Scientist: What surface does this antibody Fv cover on its target, a Sulfolobus virus coat protein C-terminal domain-containing protein from unclassified Thermoproteus?

Colleague: A mostly helical patch with adjoining loops, mixing charged and hydrophobic side chains. Every structure and binding effect here is computed, not measured.

Scientist: The target sequence is: MPKRKAPDNLVGETISRILDRCGVAGPMRATYHGFGRKIWSIAQKHGDQSSINDAIAQYQTHYGANPEILKIITESLLKLNYT

The starting heavy (HC) and light (LC) variable domains, each numbered sequentially, are: VH: QVQLQESGPGLVKPSETLSLTCTVSGGSIEEDEEWYGWIRQPPGKGLEWIGSIFSPVYTTYNPSLKSRVTISVDTSKNQFSLKMNSMTAADTAVYYCARLGARLNPKNPSGLTKWFEYWGQGTLVTVSS VL: QSALTQPPSVSGAPGQRVAISCTGSSANIGAGNEVHWYQQLPRTAPKLLIYGNSERASGVPDRFSGSQSGTSASLVITGLQPEDEADYFCQSYDNSLSAQVFGTGTKVTVL

This is the structural model for those sequences.
């Protein structure tokens, strides 16, 4: 398992594994991948917790995304960014 | 088949901290990205959920216990652990570790539905006065 | 007050049908939260029987079935066997408690 800063395809793979484990199917998978890319971009730059919280709220409110899945994706990608 | 085995002391003094470990075999905590959890059962009584972790870092706890409970993972040993502070006689119980199943419940979008799919055999923890 | 209430005991003769109720509220089953069922044989760990209201776990015979309606759920055992003598627990999520909750438990006795 990678312990280092990840290449781009590992981000997508990480999101896909989370979605598979949580039983997410259909068009909502693309929504969660979009969220993950946004979180990854925030983490790669100098985004703060406020920017992350805004993204979570946006996806929950405007796309009907499940808040627990959004949090799991966020924490997993933040861990991936620092290893 | 995934198997789980609890280990730790069977006797804890009042006010001290319980520390239990669950060893997972037939699966990988790091690679499988699964939910794991702890449940307890006082002798002759019902079941109480203590908390759960989605490996490696996302935890949820029973709010009635949250102030004194910590669940953590050691991926190198394929183990997850429970620490519970400030033990009292009321905490005497059989403690189970488990791997949970989960799925999205479209009727309630605020969270995942979760169930306890595989259980360890349980370990009795007695808090002596 | 328990969030999920079950009768303390039910009994039946071999071959009969027994039903175990799990009575919840608008905070749990009535909110659409699914119900799961466990069998606990004497001096053993619980074992998953039913998840997602009605799905049988692997290896569970089809004489076990689950259903949900309104704020309650039911586990039905048909063709009751001596080995079915055990404690049975329902489980769901309670929105008000923010917790996984288990029912009060039902002892099934085979006569």
């Amino acid at each position: 398992m990678p312990k280092r800063k990840a290449p781009d395809n590992l981000v997508g793979e990480t999101i896909s594994r989370i979605l598979d484990r949580c039983g997410v199917a259909g068009p909502m998978r693309a929504t969660y991948h979009g969220f993950g890319r946004k979180i990854w971009s925030i983490a790669q730059k100098h985004g703060d917790q406020s920017s992350i919280n805004d993204a979570i709220a946006q996806y929950q409110t405007h796309y009907g995304a499940n808040p627990e899945i959004l949090k799991i994706i966020t924490e997993s990608l933040l861990k991936l960014n620092y290893t | 088949q995934v198997q789980l085995q609890e280990s730790g002391p069977g006797l804890v003094k009042p006010s001290e901290t319980l520390s239990l470990t669950c060893t997972v075999s037939g699966g990988s905590i790091e690679e499988d990205e699964e939910w794991y959890g702890w449940i307890r059962q006082p002798p002759g009584k019902g079941l109480e959920w203590i908390g759960s972790i989605f490996s490696p870092v996302y935890t949820t706890y029973n709010p009635s216990l949250k102030s004194r409970v910590t669940i953590s993972v050691d991926t190198s040993k394929n183990q997850f652990s429970l620490k519970m502070n400030s033990m009292t006689a009321a905490d005497t119980a059989v403690y189970y570790c488990a791997r949970l199943g989960a799925r999205l419940n479209p009727k309630n979008p605020s969270g995942l539905t979760k169930w306890f799919e595989y259980w360890g055999q349980g370990t009795l923890v007695t808090v002596s006065s | 007050q328990s969030a999920l209430t079950q009768p303390p005991s039910v009994s039946g003769a071999p071959g009969q049908r027994v039903a175990i109720s799990c009575t919840g509220s608008s905070a749990n089953i009535g909110a659409g939260n699914e119900v799961h069922w466990y069998q606990q044989l004497p001096r053993t760990a619980p074992k998953l029987l039913i998840y997602g209201n009605s799905e049988r776990a692997s290896g569970v015979p089809d004489r076990f079935s689950g259903s949900q309606s309104g704020t309650s759920a039911s586990l039905v055992i048909t063709g009751l066997q001596p080995e079915d003598e055990a404690d049975y627990f329902c489980q769901s999520y309670d929105n008000s408690l923010s917790a996984q909750v288990f029912g009060t438990g039902t002892k099934v006795t085979v006569l």

What happens with HC F54G and A102L?

Colleague: The starting design has no reliable pose, so neither original residue has known partners. The modelled interaction gets weaker. The mutant is also unplaced, leaving no contacts to explain why.

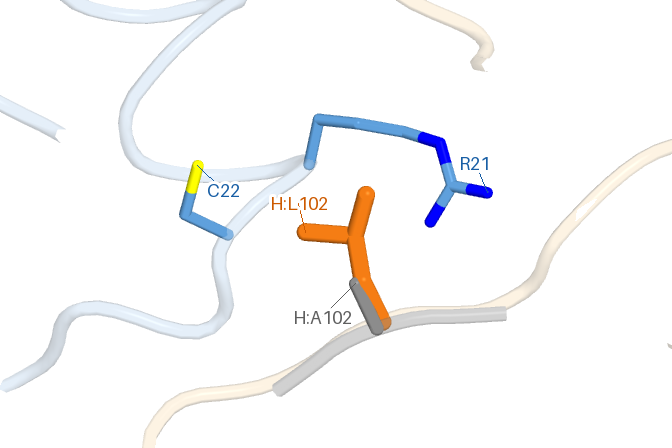
HC A102L near target R21 and C22, with the old side chain gray, the new one orange and target residues blue. These views use one predicted model apiece and draw its polar contacts as dashes; the text goes by what most predictions agree on, which may be fewer bonds.

Scientist: And HC Y58F with L100F?

Colleague: Again there are no dependable starting contacts. The pair is predicted to weaken binding, and the pose stays unresolved.

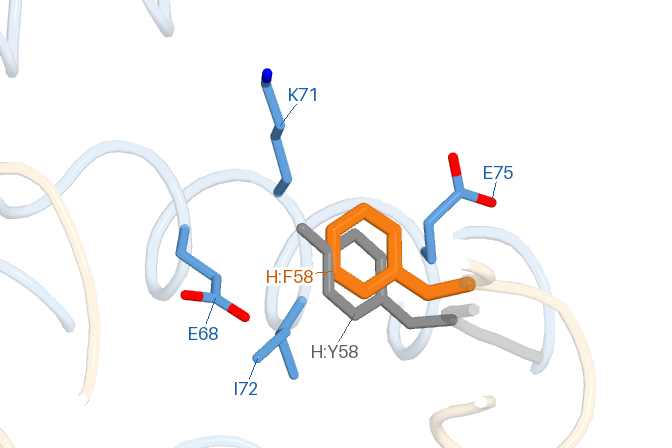
HC Y58F with target E68, K71, I72 and E75.

Scientist: What about HC E33Y, in CDR-H1?

Colleague: The glutamate has no assignable partner. This mutation is computed to be favorable and gives us a new incumbent. A credible pose appears, with Y33 against target R17 and I18 and a backbone hydrogen bond to target R21. The ring probably suits the isoleucine and the arginine's hydrocarbon stem.

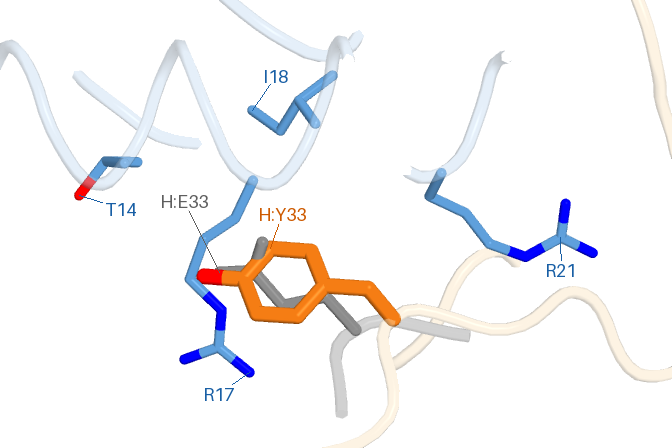
HC E33Y with target T14, R17, I18 and R21.

Scientist: Suppose we add HC E34D and S110L?

Colleague: E34 packs and forms a salt bridge with target R21, while S110 makes a backbone hydrogen bond to target N66. Predicted binding is essentially unchanged, so the incumbent stays. These contacts all survive, plausibly because aspartate keeps the charge and a backbone bond needs no serine. HC R99 also ends up near the like-charged target R21.

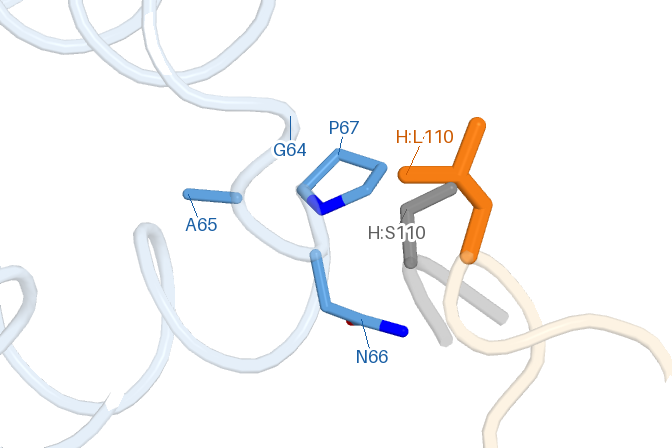
HC S110L with target G64, A65, N66 and P67.

Scientist: How about HC Y33N and F54Y?

Colleague: Y33 lies on target R17 and I18, and F54 on target I72. The modelled interaction holds about level, and neither is adopted. N33 packs on target R21 and keeps the backbone bond, while Y54 still meets I72. HC E31 loses its backbone bond to R17 but HC A102 gains one to R21, perhaps compensating.

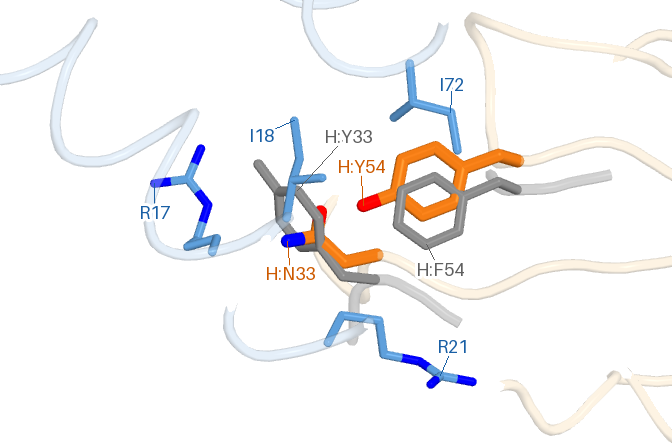
HC Y33N and F54Y with target R17, I18, R21 and I72.

Scientist: And HC Y58F with G101T?

Colleague: Y58 rests on target E68, K71 and I72; G101 only grazes target R21. There is no appreciable predicted change, and the incumbent stands. F58 keeps that packing and adds target E75, suggesting the hydroxyl is dispensable here. T101 finds no lasting partner.

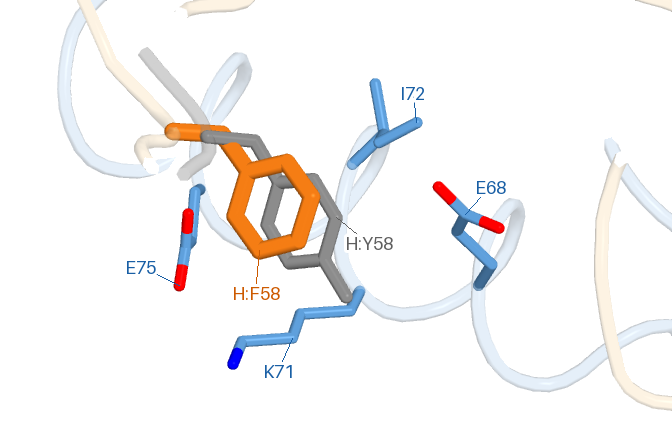
HC Y58F beside target E68, K71, I72 and E75.

Scientist: What do HC L100D and A102E do in CDR-H3?

Colleague: L100 has a backbone bond to target R21, which A102 just brushes. Together they are predicted to weaken binding greatly. No reliable pose remains. Despite the nearby arginine, the acids may be costly to bury or may distort the loop.

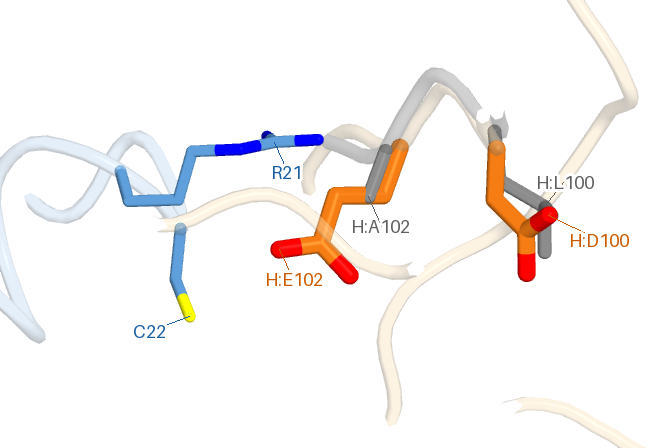
HC L100D and A102E laid onto the incumbent's pose, with target R21 and C22.

Scientist: What of HC Y33K and L112M?

Colleague: Y33 covers target R17 and I18, and L112 sits against target C22 and E68. The modelled interaction gets weaker. K33 packs only on target R21, HC E31 loses its bond to R17, and M112 trades E68 for target I69. Lysine among arginines is a plausible liability, though it isn't tested alone.

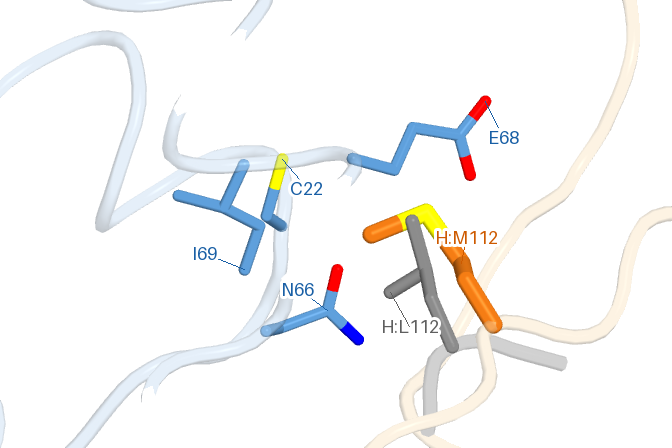
HC L112M with target C22, N66, E68 and I69.

Scientist: And glycine at both, HC Y33G and L112G?

Colleague: That removes the same two packing side chains and is computed to be highly unfavorable. The pose becomes uncertain, presumably through lost surface contact and floppier loops.

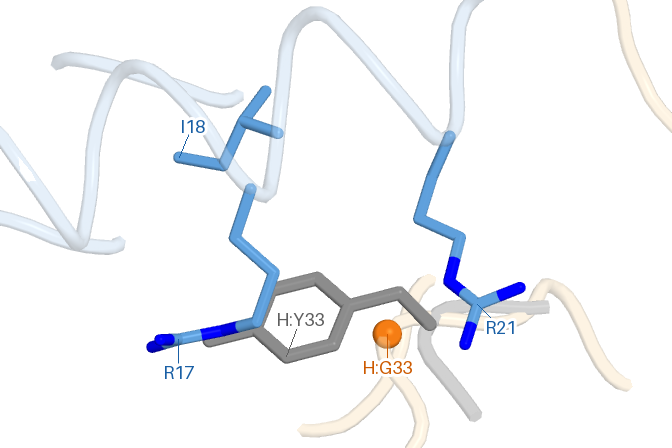
HC Y33G with target R17, I18 and R21.

Scientist: How do HC L100I and L104I fare?

Colleague: L100 has its backbone bond to target R21, and L104 touches target V24. Predicted binding stays much the same, so we keep the leucines. I100 loses steady contact, while I104 packs on target I69 and bonds backbone to backbone with target C22. Gain and loss may cancel.

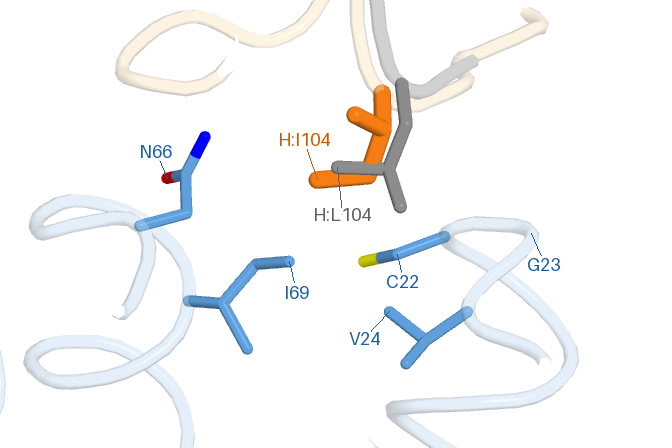
HC L104I with target C22, G23, V24, N66 and I69.

Scientist: What about HC W35F with LC N95D?

Colleague: HC W35 packs against target I72; LC N95 has no regular partner. The modelled interaction gets much stronger, and both join the incumbent. F35 still meets I72, and D95 remains out of steady contact. HC Y58 gains a hydrogen bond to target E68, and HC A102 and G111 gain backbone bonds to target R21 and N66. The smaller ring may let the loops settle, but either mutation could be responsible.

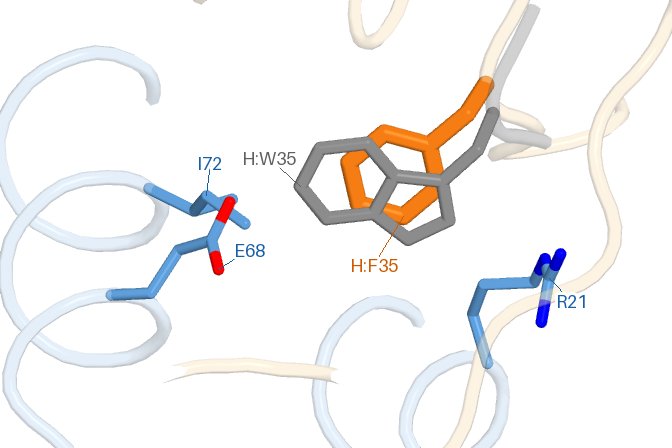
HC W35F with target R21, E68 and I72.

Scientist: What if HC Y33E restores the original glutamate?

Colleague: Y33 still lies across target R17 and I18. The reversal is predicted to weaken binding. E33 forms a salt bridge with R17 and keeps the backbone bond to target R21, but both it and HC F54 lose target I18. The charge pair apparently cannot repay that lost packing.

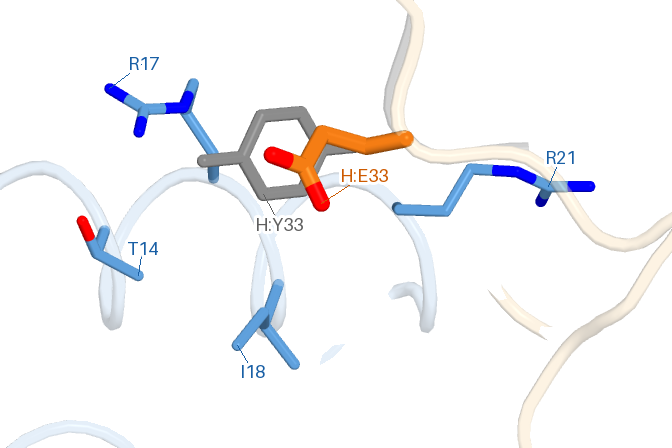
HC Y33E with target T14, R17, I18 and R21.

Scientist: And HC Y33W with F54V?

Colleague: Both original rings touch target I18, with Y33 also on target R17 and F54 on target I72. The modelled interaction gets far weaker. W33 spreads to target T14 and S76 but loses the backbone bond to target R21, and V54 keeps only I72. Tryptophan could be too bulky, valine too short, or both.

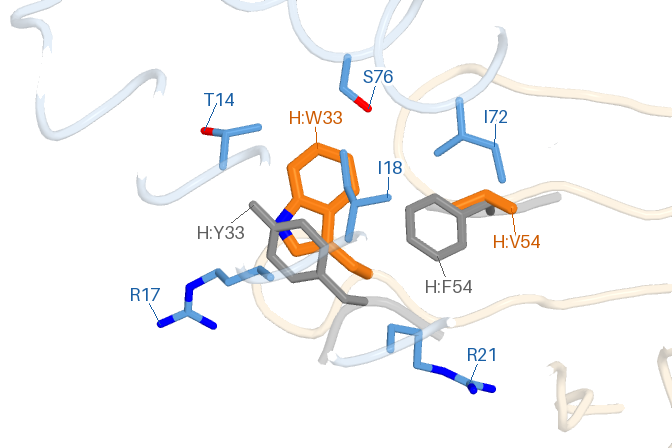
HC Y33W and F54V with target R17, I18, R21 and I72.

Scientist: How about HC G111S and L112H?

Colleague: G111 makes a backbone bond to target N66. L112 packs on target C22, E68 and I69, with a backbone bond to E68. This mutant is computed to be strongly unfavorable. S111 scarcely reaches N66, and H112 hydrogen-bonds to E68 but no longer packs there. HC F54, A102 and L104 lose contacts too, so perhaps the loop shifts without its glycine or leucine.

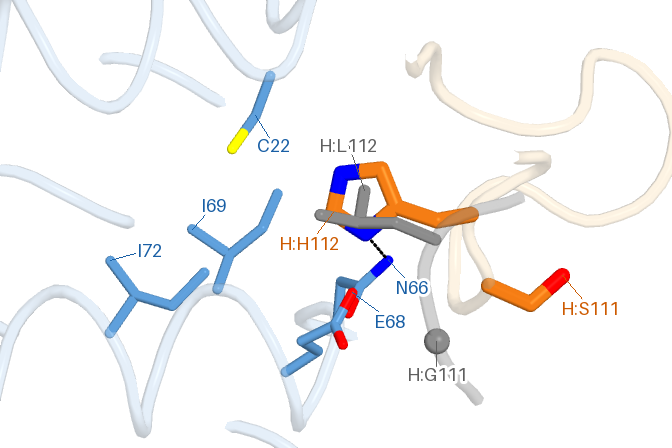
HC G111S and L112H with target C22, N66, E68 and I69.

Scientist: What do HC P56D and V57G do in CDR-H2?

Colleague: Both originals lean on target K79, and V57 also on target E75. Predicted binding weakens sharply. D56 moves to E75 and hydrogen-bonds with target S76, while G57 hardly contacts E75. HC Y58 and L112 lose their bonds to target E68. Removing proline and valine together may leave the loop too loose.

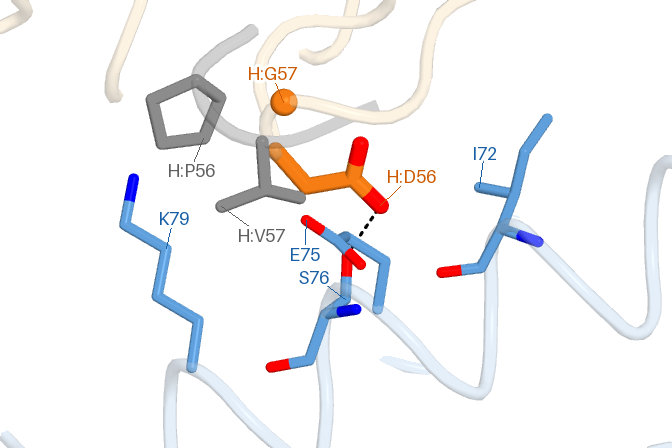
HC P56D and V57G with target I72, E75, S76 and K79.

Scientist: And HC P56D with LC Y93K?

Colleague: HC P56 rests on target K79; LC Y93 has no stable target contact. The pair is predicted to strengthen binding and enters the incumbent. D56 and HC E30 both form salt bridges with K79, and HC V57 gains target S76, although HC Y58 loses its bond to target E68. Aspartate seems to suit this lysine when valine stays beside it. LC K93 has no steady partner, but could contribute indirectly.

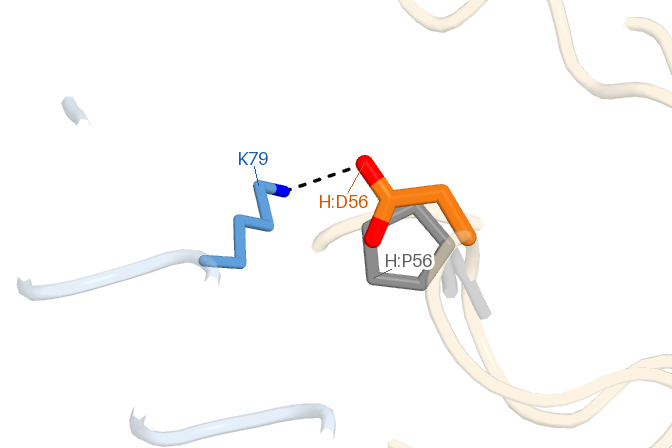
HC P56D with target K79.

Scientist: What about HC Y33E with G111K?

Colleague: Y33 packs on target R17 and I18, and G111 has its backbone bond to target N66. The modelled interaction gets much weaker. E33 again swaps I18 packing for a salt bridge to R17, and K111 only skims N66. The drop exceeds that of Y33E alone in the earlier incumbent, hinting that position 111 tolerates side chains poorly.

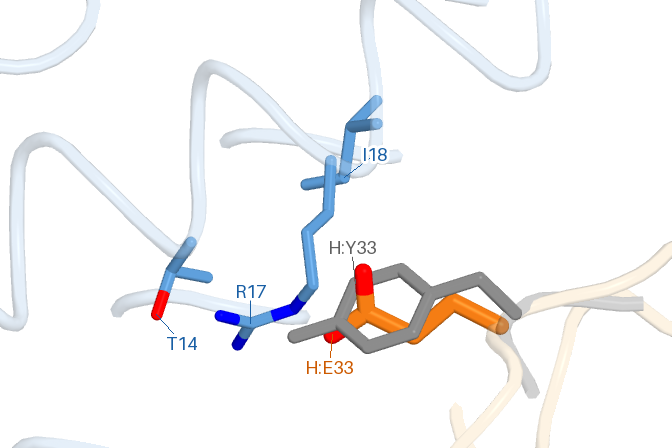
HC Y33E with target T14, R17 and I18.

Scientist: Which design comes out best overall?

Colleague: The one carrying HC E33Y, W35F and P56D with LC Y93K and N95D. It has a confident modelled interface and is predicted to bind far more strongly than the start: VH: QVQLQESGPGLVKPSETLSLTCTVSGGSIEEDYEFYGWIRQPPGKGLEWIGSIFSDVYTTYNPSLKSRVTISVDTSKNQFSLKMNSMTAADTAVYYCARLGARLNPKNPSGLTKWFEYWGQGTLVTVSS VL: QSALTQPPSVSGAPGQRVAISCTGSSANIGAGNEVHWYQQLPRTAPKLLIYGNSERASGVPDRFSGSQSGTSASLVITGLQPEDEADYFCQSKDDSLSAQVFGTGTKVTVL

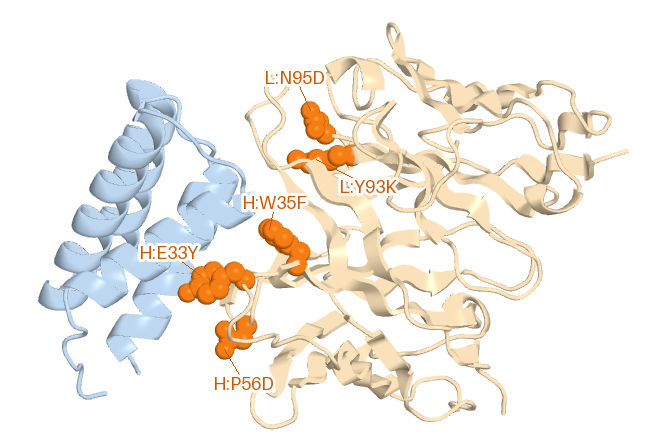
The final complex, with the target pale blue, the binder pale orange and side chains that differ from the start as orange spheres.

Scientist: So what does this target want from a binder?

Colleague: The predictions favor a heavy-chain interface with aromatics at HC 33, 35, 54 and 58 over target I18, I72 and their neighbors. Tyrosine is favored at 33, although asparagine ties when paired with F54Y. Acids fit at HC 30 and 56 opposite target K79, and at HC 34 opposite target R21, while HC K114 pairs with target E68. HC V57, L104 and L112 supply aliphatic packing, and CDR-H3 makes backbone bonds to target R21, C22, N66 and E68, with glycine preferred at HC 111.

With the caveat that most evidence comes from paired mutations, the predictions argue against charge at HC 33, acids at HC 100 and 102 together, combining HC Y33W with F54V, and cutting packing side chains down to glycine.